The starting design was a nanobody that sat against the strands and loops of its target, a cystatin domain-containing protein, with CDR3 reaching across to a helix. All structures and binding outcomes here were computed, and none was measured.

Target sequence: MSGMPGGTSNARDADAETQSILDQVKSQAEEKAGKSFSQFVAKQVATQVVAGTNFFVKADIGNGEQVHVRIFRSLPPAQALSVHSIQTGKTASDPLVHF

Starting nanobody: QVQLVESGGGLVQAGGSLRLSCTASGYTSDIALLAWYRQAPGKERELVAAIANNGYIHYADSVKGRFTISRDNTKNTVSLQMDSLKPEDTAVYYCNAQTQRRGSISSKYFWGQGTQVTVSS

Predicted structure:
Amino acid sequence: MSGMPGGTSNARDADAETQSILDQVKSQAEEKAGKSFSQFVAKQVATQVVAGTNFFVKADIGNGEQVHVRIFRSLPPAQALSVHSIQTGKTASDPLVHF
Amino acid sequence: QVQLVESGGGLVQAGGSLRLSCTASGYTSDIALLAWYRQAPGKERELVAAIANNGYIHYADSVKGRFTISRDNTKNTVSLQMDSLKPEDTAVYYCNAQTQRRGSISSKYFWGQGTQVTVSS
């Protein structure tokens, strides 16, 4: 997979830290998606460092559906996580791209 | 490990200018962002300006148009040009580095010891 624009890292397999980030923002993601998720399992992640960090995460929400979530982590001291936007109706074959 | 050393602080009259400098040493290749923070007496530390290695720049609203952040990657130096200084700019200014290793989403943050800026009326 080629690199994403704007100094965004290449997408890679998600890890436990990515899953921890998703777990912390699940309610925000469900609110923006307009539905509850039966699961919320991180599959891939890319990052972009700005004044804070953007995380672009491909996540499995069950029943063959994936979402792509953009999450922002603010700079110290707050380091607060917030969901910027979410793309629904995705499948595993949809590539993670900058949005 | 990244070490940060600030310089350029001092006493200046309102309307004057100062230029702060911060030099990074150690494992500097992982630095993704350099920033200036400040902390006035009795206040929380706040972001002033940041510059990412991809060229993204951010300023706090209170300093836009008066302060300019810049980076010299050949010297691992970040500078803050502070013009039109006001008494409310009086604070200890801290240099900060955010590192992110290739292949990781984790970040680490390193701080300088700070440099005092005092703006008299």

Numbering ran sequentially along each chain, with no antibody scheme. CDR1 and CDR2 gathered around target Val49, Val50 and Ala51, while the framework met target Leu75 and Pro76. CDR3 set Ile105 between the target's helix and strands, flanked by hydrogen-bonding serines.

The first design put tyrosine in place of both Leu33 and Ile105, and valine in place of Tyr109. Leu33 had rested on target Val49, Tyr109 on target Pro76, and Ile105 among target Glu17, Thr18, Val45, Thr47 and Phe55. The predicted effect was strongly unfavorable for binding. No reliable pose emerged, so crowding by the new rings was only a guess.

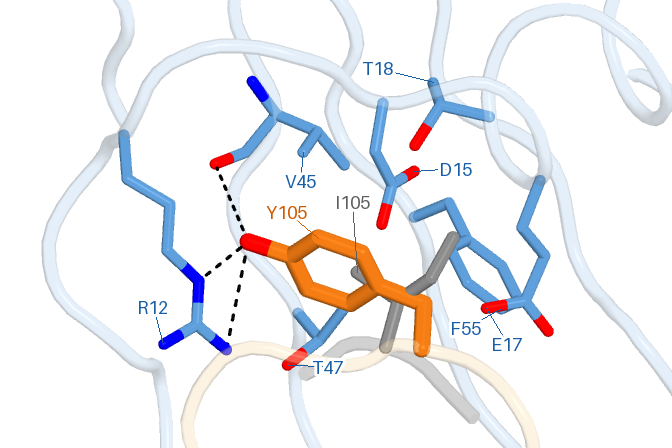
Tyrosine (new, orange) in place of Ile105 (old, gray), with target residues including Val45 and Phe55 in blue. Each close-up shows one of several predicted models, with close polar atoms joined by dashes; only those that persist from model to model count as bonds in the text.

Next came asparagine in place of Asp30, glutamate in place of His58 and alanine in place of Ser107. Asp30 had no lasting partner, His58 lay against target Ala51, and Ser107 hydrogen-bonded to target Arg73. These mutations seemed to hurt predicted binding. Asn30 stayed free, Glu58 and Ala107 only grazed the old partners, and binder Gln100 lost its bond to target Thr47. Those losses apparently outweighed new framework packing on target Leu75 and Pro76.

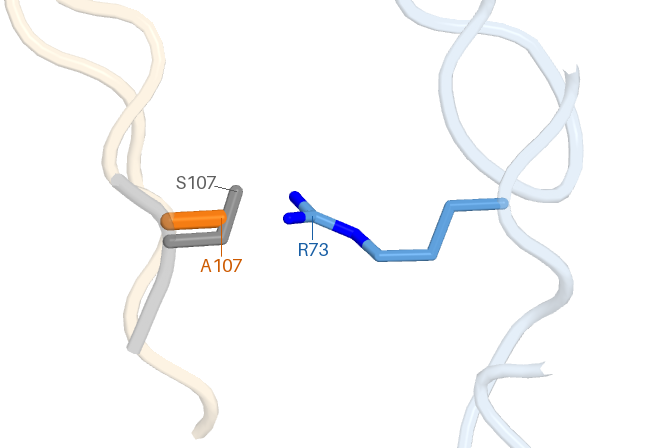
Alanine in place of Ser107, beside target Arg73.

Another design had isoleucine in place of Leu33, valine in place of Ala52 and aspartate in place of Ser106. Leu33 had pressed on target Val49, Ala52 had brushed it, and Ser106 had bonded to target Glu17. The set greatly hurt modelled binding, leaving the pose uncertain. Side chains branching close to the backbone may have fitted poorly around target Val49.

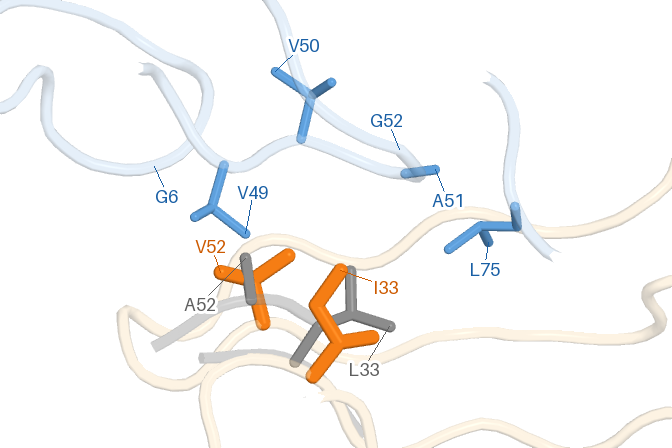
Isoleucine in place of Leu33 and valine in place of Ala52, near target Val49 to Gly52.

Valine went in place of both Ala32 and Tyr109, which had touched target Val49 and Pro76 respectively, with glutamate in place of Ile105 beside target Val45 and Phe55. The computed effect on binding was very unfavorable. The nanobody could not be placed dependably. Burying a charge near target Glu17, itself acidic, was one plausible cost.

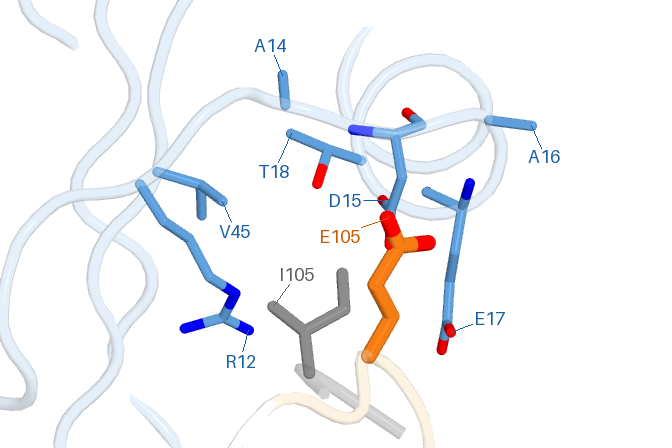
Glutamate in place of Ile105, laid onto the earlier pose, near target Asp15, Glu17 and Val45.

The next design carried methionine in place of Leu34, tyrosine in place of Asn54, serine in place of Arg102 and glutamate in place of Ser107. Only Asn54 and Ser107 had held steady contacts, bonding to the target's Val49 backbone and Arg73 respectively. The combination seemed to help predicted binding and became the reference, the design to build on and compare against.

Tyr54 kept the backbone bond and lay over target Gly6 and Gly7, whose lack of side chains lets a ring come close. Glu107 formed a salt bridge with target Arg73, and both bonded to and packed against target Thr53. These gains probably outweighed binder Tyr37's lost bond to the target Pro76 backbone, though neither mutation was tested alone. Met34 and Ser102 made no lasting contact.

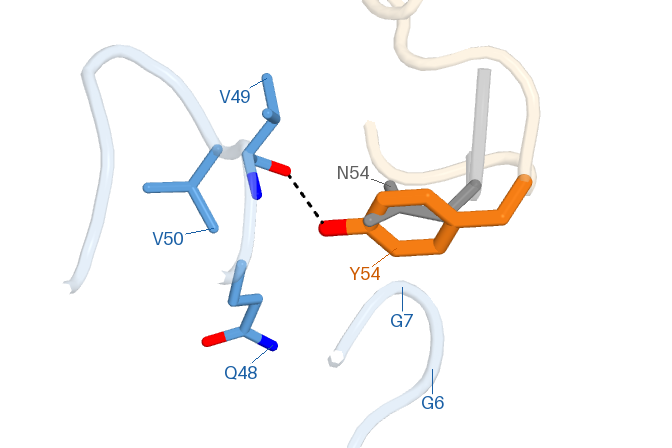
Tyrosine in place of Asn54, with target Gly6, Gly7 and Val49.

Onto this reference went leucine in place of Ala32, tyrosine in place of Leu33, aspartate in place of Gly103 and alanine in place of Ile105. Ala32 and Leu33 had met target Val49, Gly103 had skimmed target Arg12, and Ile105 had covered target Val45 and Phe55. The mutations badly hurt expected binding, and no trustworthy pose resulted. Crowding at CDR1 and a gap beneath Ala105 were both possible.

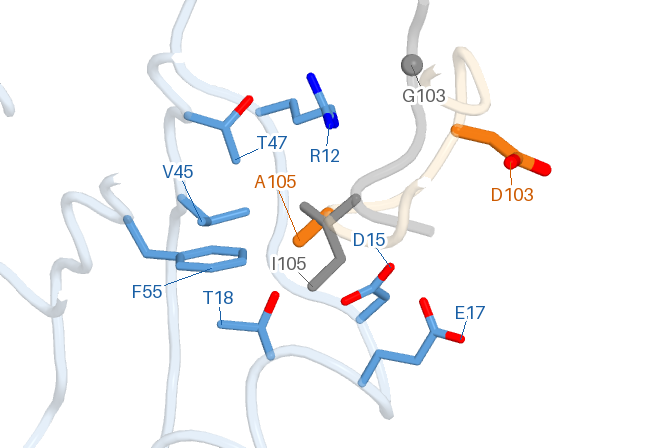
Alanine in place of Ile105 and aspartate in place of Gly103, near target Arg12, Val45 and Phe55.

A further design used isoleucine in place of Tyr54, aspartate in place of Ser104, and leucine in place of both Tyr56 and Ile105. The tyrosines had covered target Gly6, Gly7, Val50 and Ala51, the Ser104 backbone had bonded to target Arg12, and Ile105 had bridged helix and strands. The predicted effect on binding was sharply unfavorable. The pose shifted: Ile54 made only glancing contacts, Leu56 lost target Ala51, Asp104 disengaged, and Leu105 met target Arg12, Asp15 and Val45 but no longer Phe55. Both loops had apparently loosened.

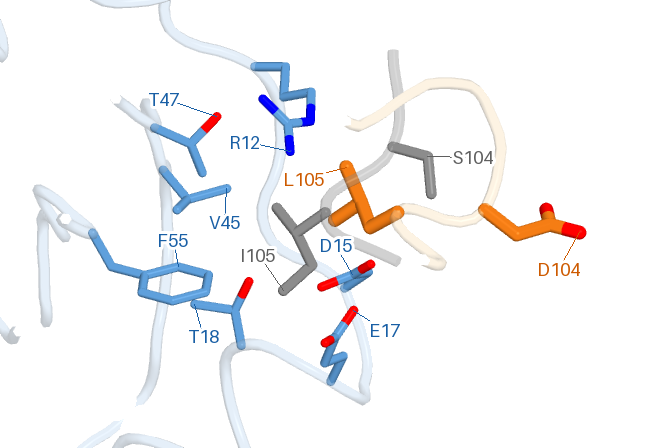
Leucine in place of Ile105 and aspartate in place of Ser104, near target Arg12, Asp15 and Val45.

Then came asparagine in place of Tyr54, methionine in place of Tyr56 and histidine in place of Tyr109. Between them, these rings had covered target Gly6, Gly7, Val50, Ala51 and Pro76. The exchange appeared to hurt computed binding. His109 kept target Pro76 and Met56 kept target Val50, but Asn54 hardly engaged. Lost aromatic packing in CDR2 was a likely contributor.

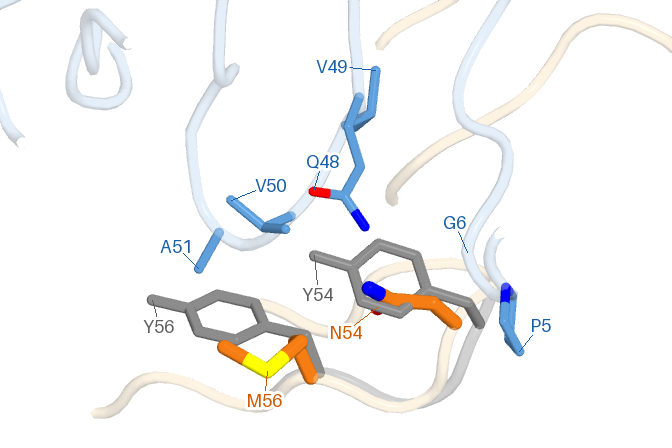
Asparagine in place of Tyr54 and methionine in place of Tyr56, with the old binder laid onto the new pose near target Gly6, Val50 and Ala51.

The following design placed tyrosine in place of Ala32, isoleucine in place of His58, asparagine in place of Ser106 and histidine in place of Glu107. Their respective target partners had been Val49, Ala51, Glu17, and Thr53 with Arg73. This severely hurt predicted binding. With no credible pose to inspect, removal of the charge facing target Arg73 remained one suspect among several.

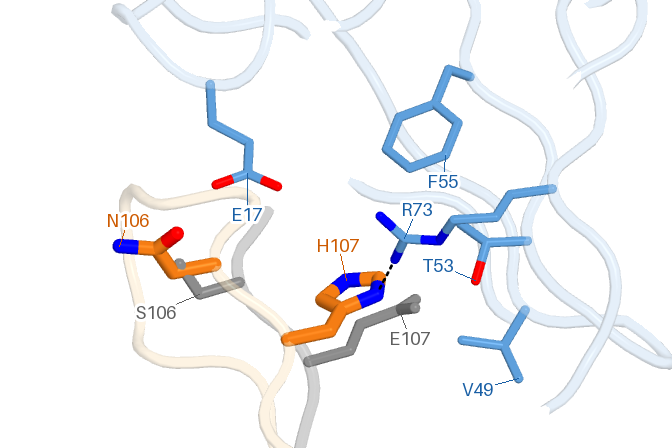
Histidine in place of Glu107 and asparagine in place of Ser106, near target Glu17, Thr53 and Arg73.

Valine in place of His58 and tryptophan in place of Gly103 were combined with asparagine in place of Ile105 and glutamine in place of Glu107. Their target partners had included Ala51, Arg12 (faintly), Phe55 and Arg73, in that order. The modelled effect on binding was highly unfavorable. Val58, Trp103 and Asn105 held no steady contacts, while Gln107 kept target Thr53 without the salt bridge. Losing hydrophobic packing and charge pairing together probably undermined CDR3.

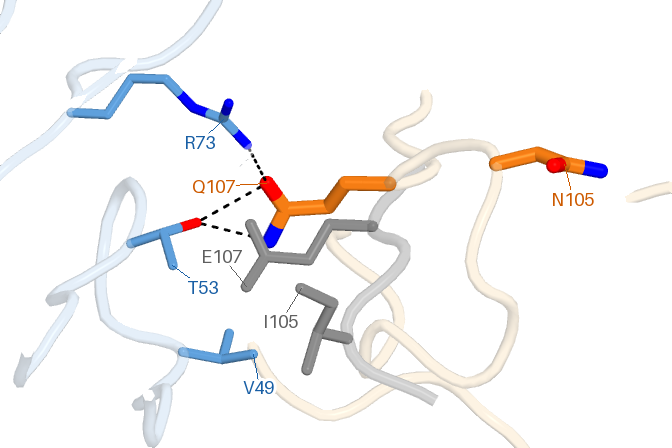
Asparagine in place of Ile105 and glutamine in place of Glu107, with the old binder laid onto the new pose near target Thr53 and Arg73.

Tryptophan in place of Gly103 was also tried with methionine in place of His58 and valine in place of Tyr109. The glycine had brushed target Arg12, and the others had leaned on target Ala51 and Pro76. This seemed to hurt predicted binding greatly. Met58 lost its contact and binder Glu107 stopped packing against target Thr53, while Trp103 and Val109 kept the old partners. These modest changes did not explain so large a drop.

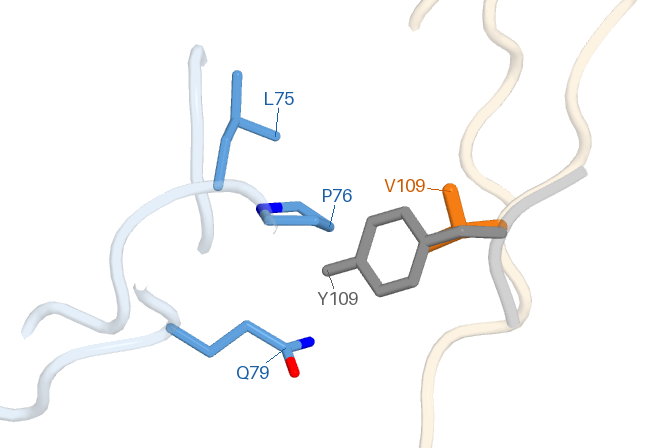
Valine in place of Tyr109, near target Leu75, Pro76 and Gln79.

Another design had serine in place of Ala32, leucine in place of Tyr54, phenylalanine in place of Tyr56 and arginine in place of Ser104. The first three had gathered around target Gly6, Gly7 and Val49 to Ala51, while Ser104 had bonded to target Arg12. The set hurt expected binding. Ser32 and Arg104 preserved their contacts, but Leu54 retained only target Gly7, and Phe56 only target Val50. Weaker CDR2 coverage again looked a plausible cause.

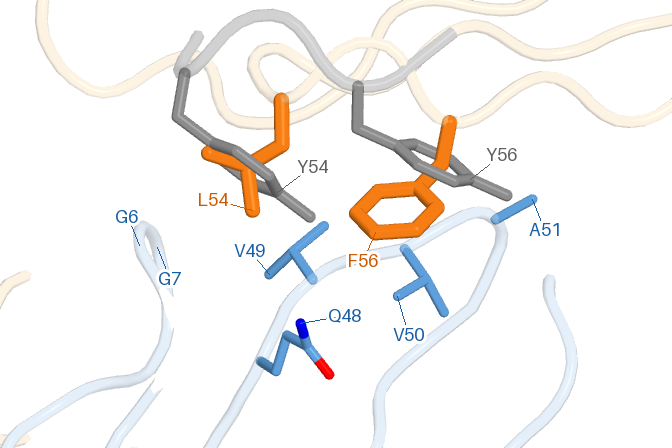
Leucine in place of Tyr54 and phenylalanine in place of Tyr56, near target Gly7, Val49 and Val50.

A single mutation followed: methionine in place of Gln98, which had hydrogen-bonded to target Thr53. The predicted effect was favorable for binding, and this design became the reference. Met98 settled against target Val49, binder Leu33 reached target Leu75, and binder Tyr37 regained its bond to the target Pro76 backbone. A flexible nonpolar chain apparently suited this hydrophobic spot better than an amide.

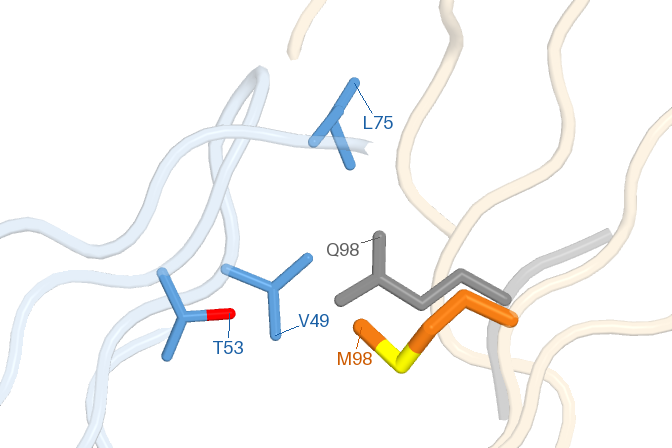
Methionine in place of Gln98, near target Val49, Thr53 and Leu75.

Lysine then went in place of Leu33, which had rested against target Val49 and Leu75. It seemed to hurt modelled binding. Lys33 kept target Val49 and bonded to the backbone of target Val50 and Ala51, but gave up target Leu75. Binder Ala32, Tyr37 and Gln100 also lost contacts. The new bonds probably could not repay the lost packing and the cost of stripping water from a charge.

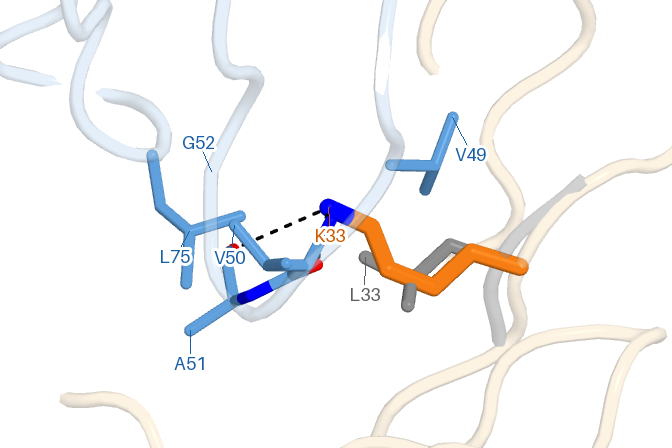
Lysine in place of Leu33, near target Val49, Val50, Ala51 and Leu75.

Next were arginine in place of Ala32, methionine in place of Gln100 and valine in place of Ile105. Ala32 had touched target Val49, Gln100 had bonded to target Thr47, and Ile105 had sat between helix and strands. Together the mutations helped computed binding, and all entered the reference.

Arg32 still met target Val49, while Met100 only grazed target Thr47 and Thr53. Val105 nestled among target Glu17, Ile21, Val45 and Phe55, with its backbone bonded to target Arg73. Binder Tyr109 added target Leu75 and Gln79. The smaller, still branched valine may have let CDR3 seat better, but its share was not isolated.

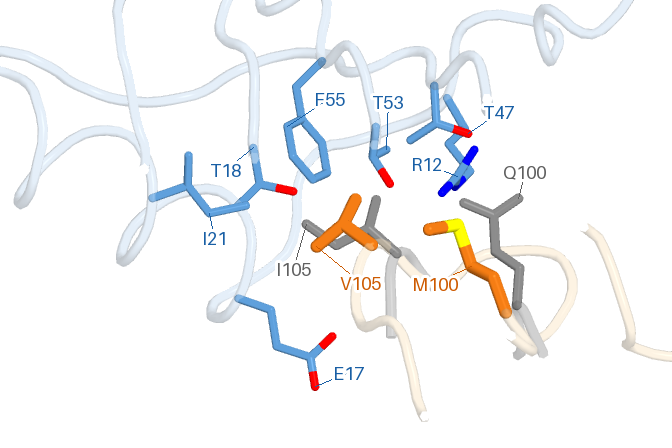
Valine in place of Ile105 and methionine in place of Gln100, near target Ile21, Thr47 and Phe55.

A further design had asparagine in place of both Tyr54 and Gly103, and threonine in place of Glu107. Tyr54 had covered target Gly6 and Gly7, the Gly103 backbone by now bonded to target Arg12, and Glu107 had held target Thr53 and Arg73. The expected effect on binding was unfavorable. Asn54 bonded to the backbone of target Gly6 and Val49 but left Gly7, Asn103 merely skimmed target Arg12, and Thr107 offered target Arg73 only a hydrogen bond. Small neutral groups seemed poor substitutes for the ring and the charge.

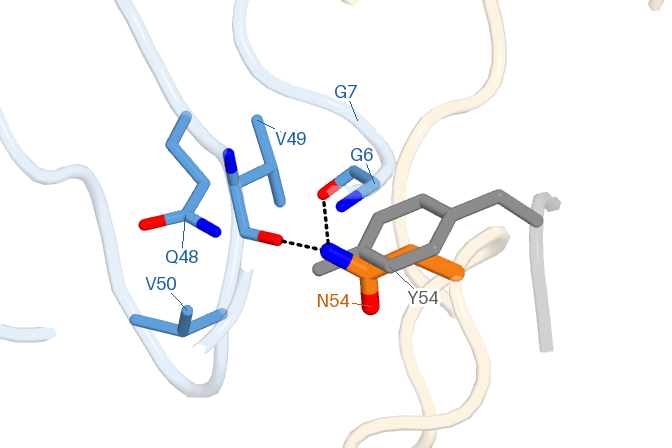
Asparagine in place of Tyr54, near target Gly6, Gly7 and Val49.

Histidine in place of Tyr54 came with asparagine in place of Met100 and tyrosine in place of both Gly103 and Ser106. Tyr54 had lain on the target's glycines, Met100 had brushed target Thr47 and Thr53, and the other two had bonded to target Arg12 and Glu17. This appeared to hurt predicted binding severely. His54 preserved its contacts and Asn100 grazed target Val49. Tyr103 switched to target Ser9 and Thr47, Tyr106 lost its bond, and binder Val105 left target Val45, suggesting that the trouble lay in CDR3.

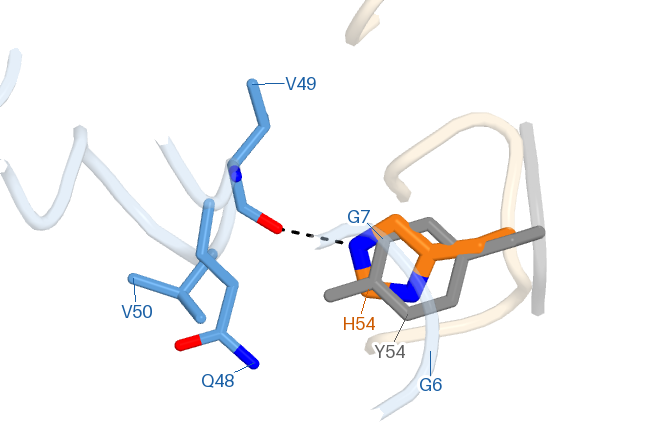
Histidine in place of Tyr54, near target Gly6, Gly7 and Val49.

The best design overall carried Arg32, Met34, Tyr54, Met98, Met100, Ser102, Val105 and Glu107. It was predicted to bind far better than the start, with a confidently modelled interface.

Final nanobody: QVQLVESGGGLVQAGGSLRLSCTASGYTSDIRLMAWYRQAPGKERELVAAIANYGYIHYADSVKGRFTISRDNTKNTVSLQMDSLKPEDTAVYYCNAMTMRSGSVSEKYFWGQGTQVTVSS

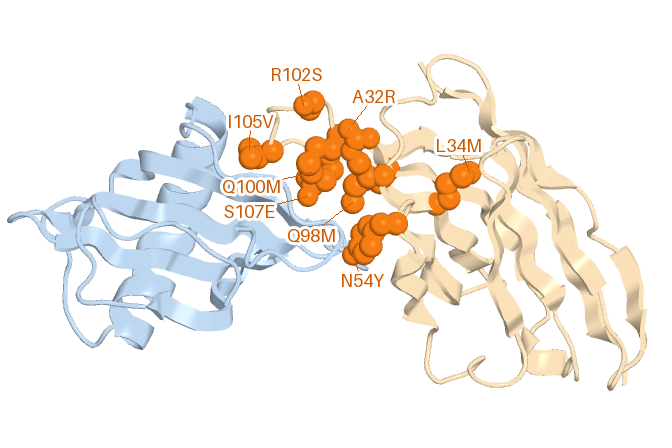
The final complex, with the target pale blue, the binder pale orange and the side chains that differ from the start as orange spheres.

The predictions favored nonpolar packing around target Val49 and Leu75, supplied by binder Leu33 and Met98, the only positions tested singly. Combined mutations pointed to tyrosine at binder position 54 over target Gly6 and Gly7, and to keeping binder Tyr56 and His58 against the target's Val50 and Ala51 loop. In CDR3 they favored a compact, branched hydrophobic residue at 105, glutamate at 107 facing target Arg73, and tyrosine at 109 beside target Pro76. They disfavored lysine at binder position 33, along with designs that put polar or aromatic side chains at 105, removed the charge at 107, or enlarged the small binder residues Gly103, Ser104 and Ser106.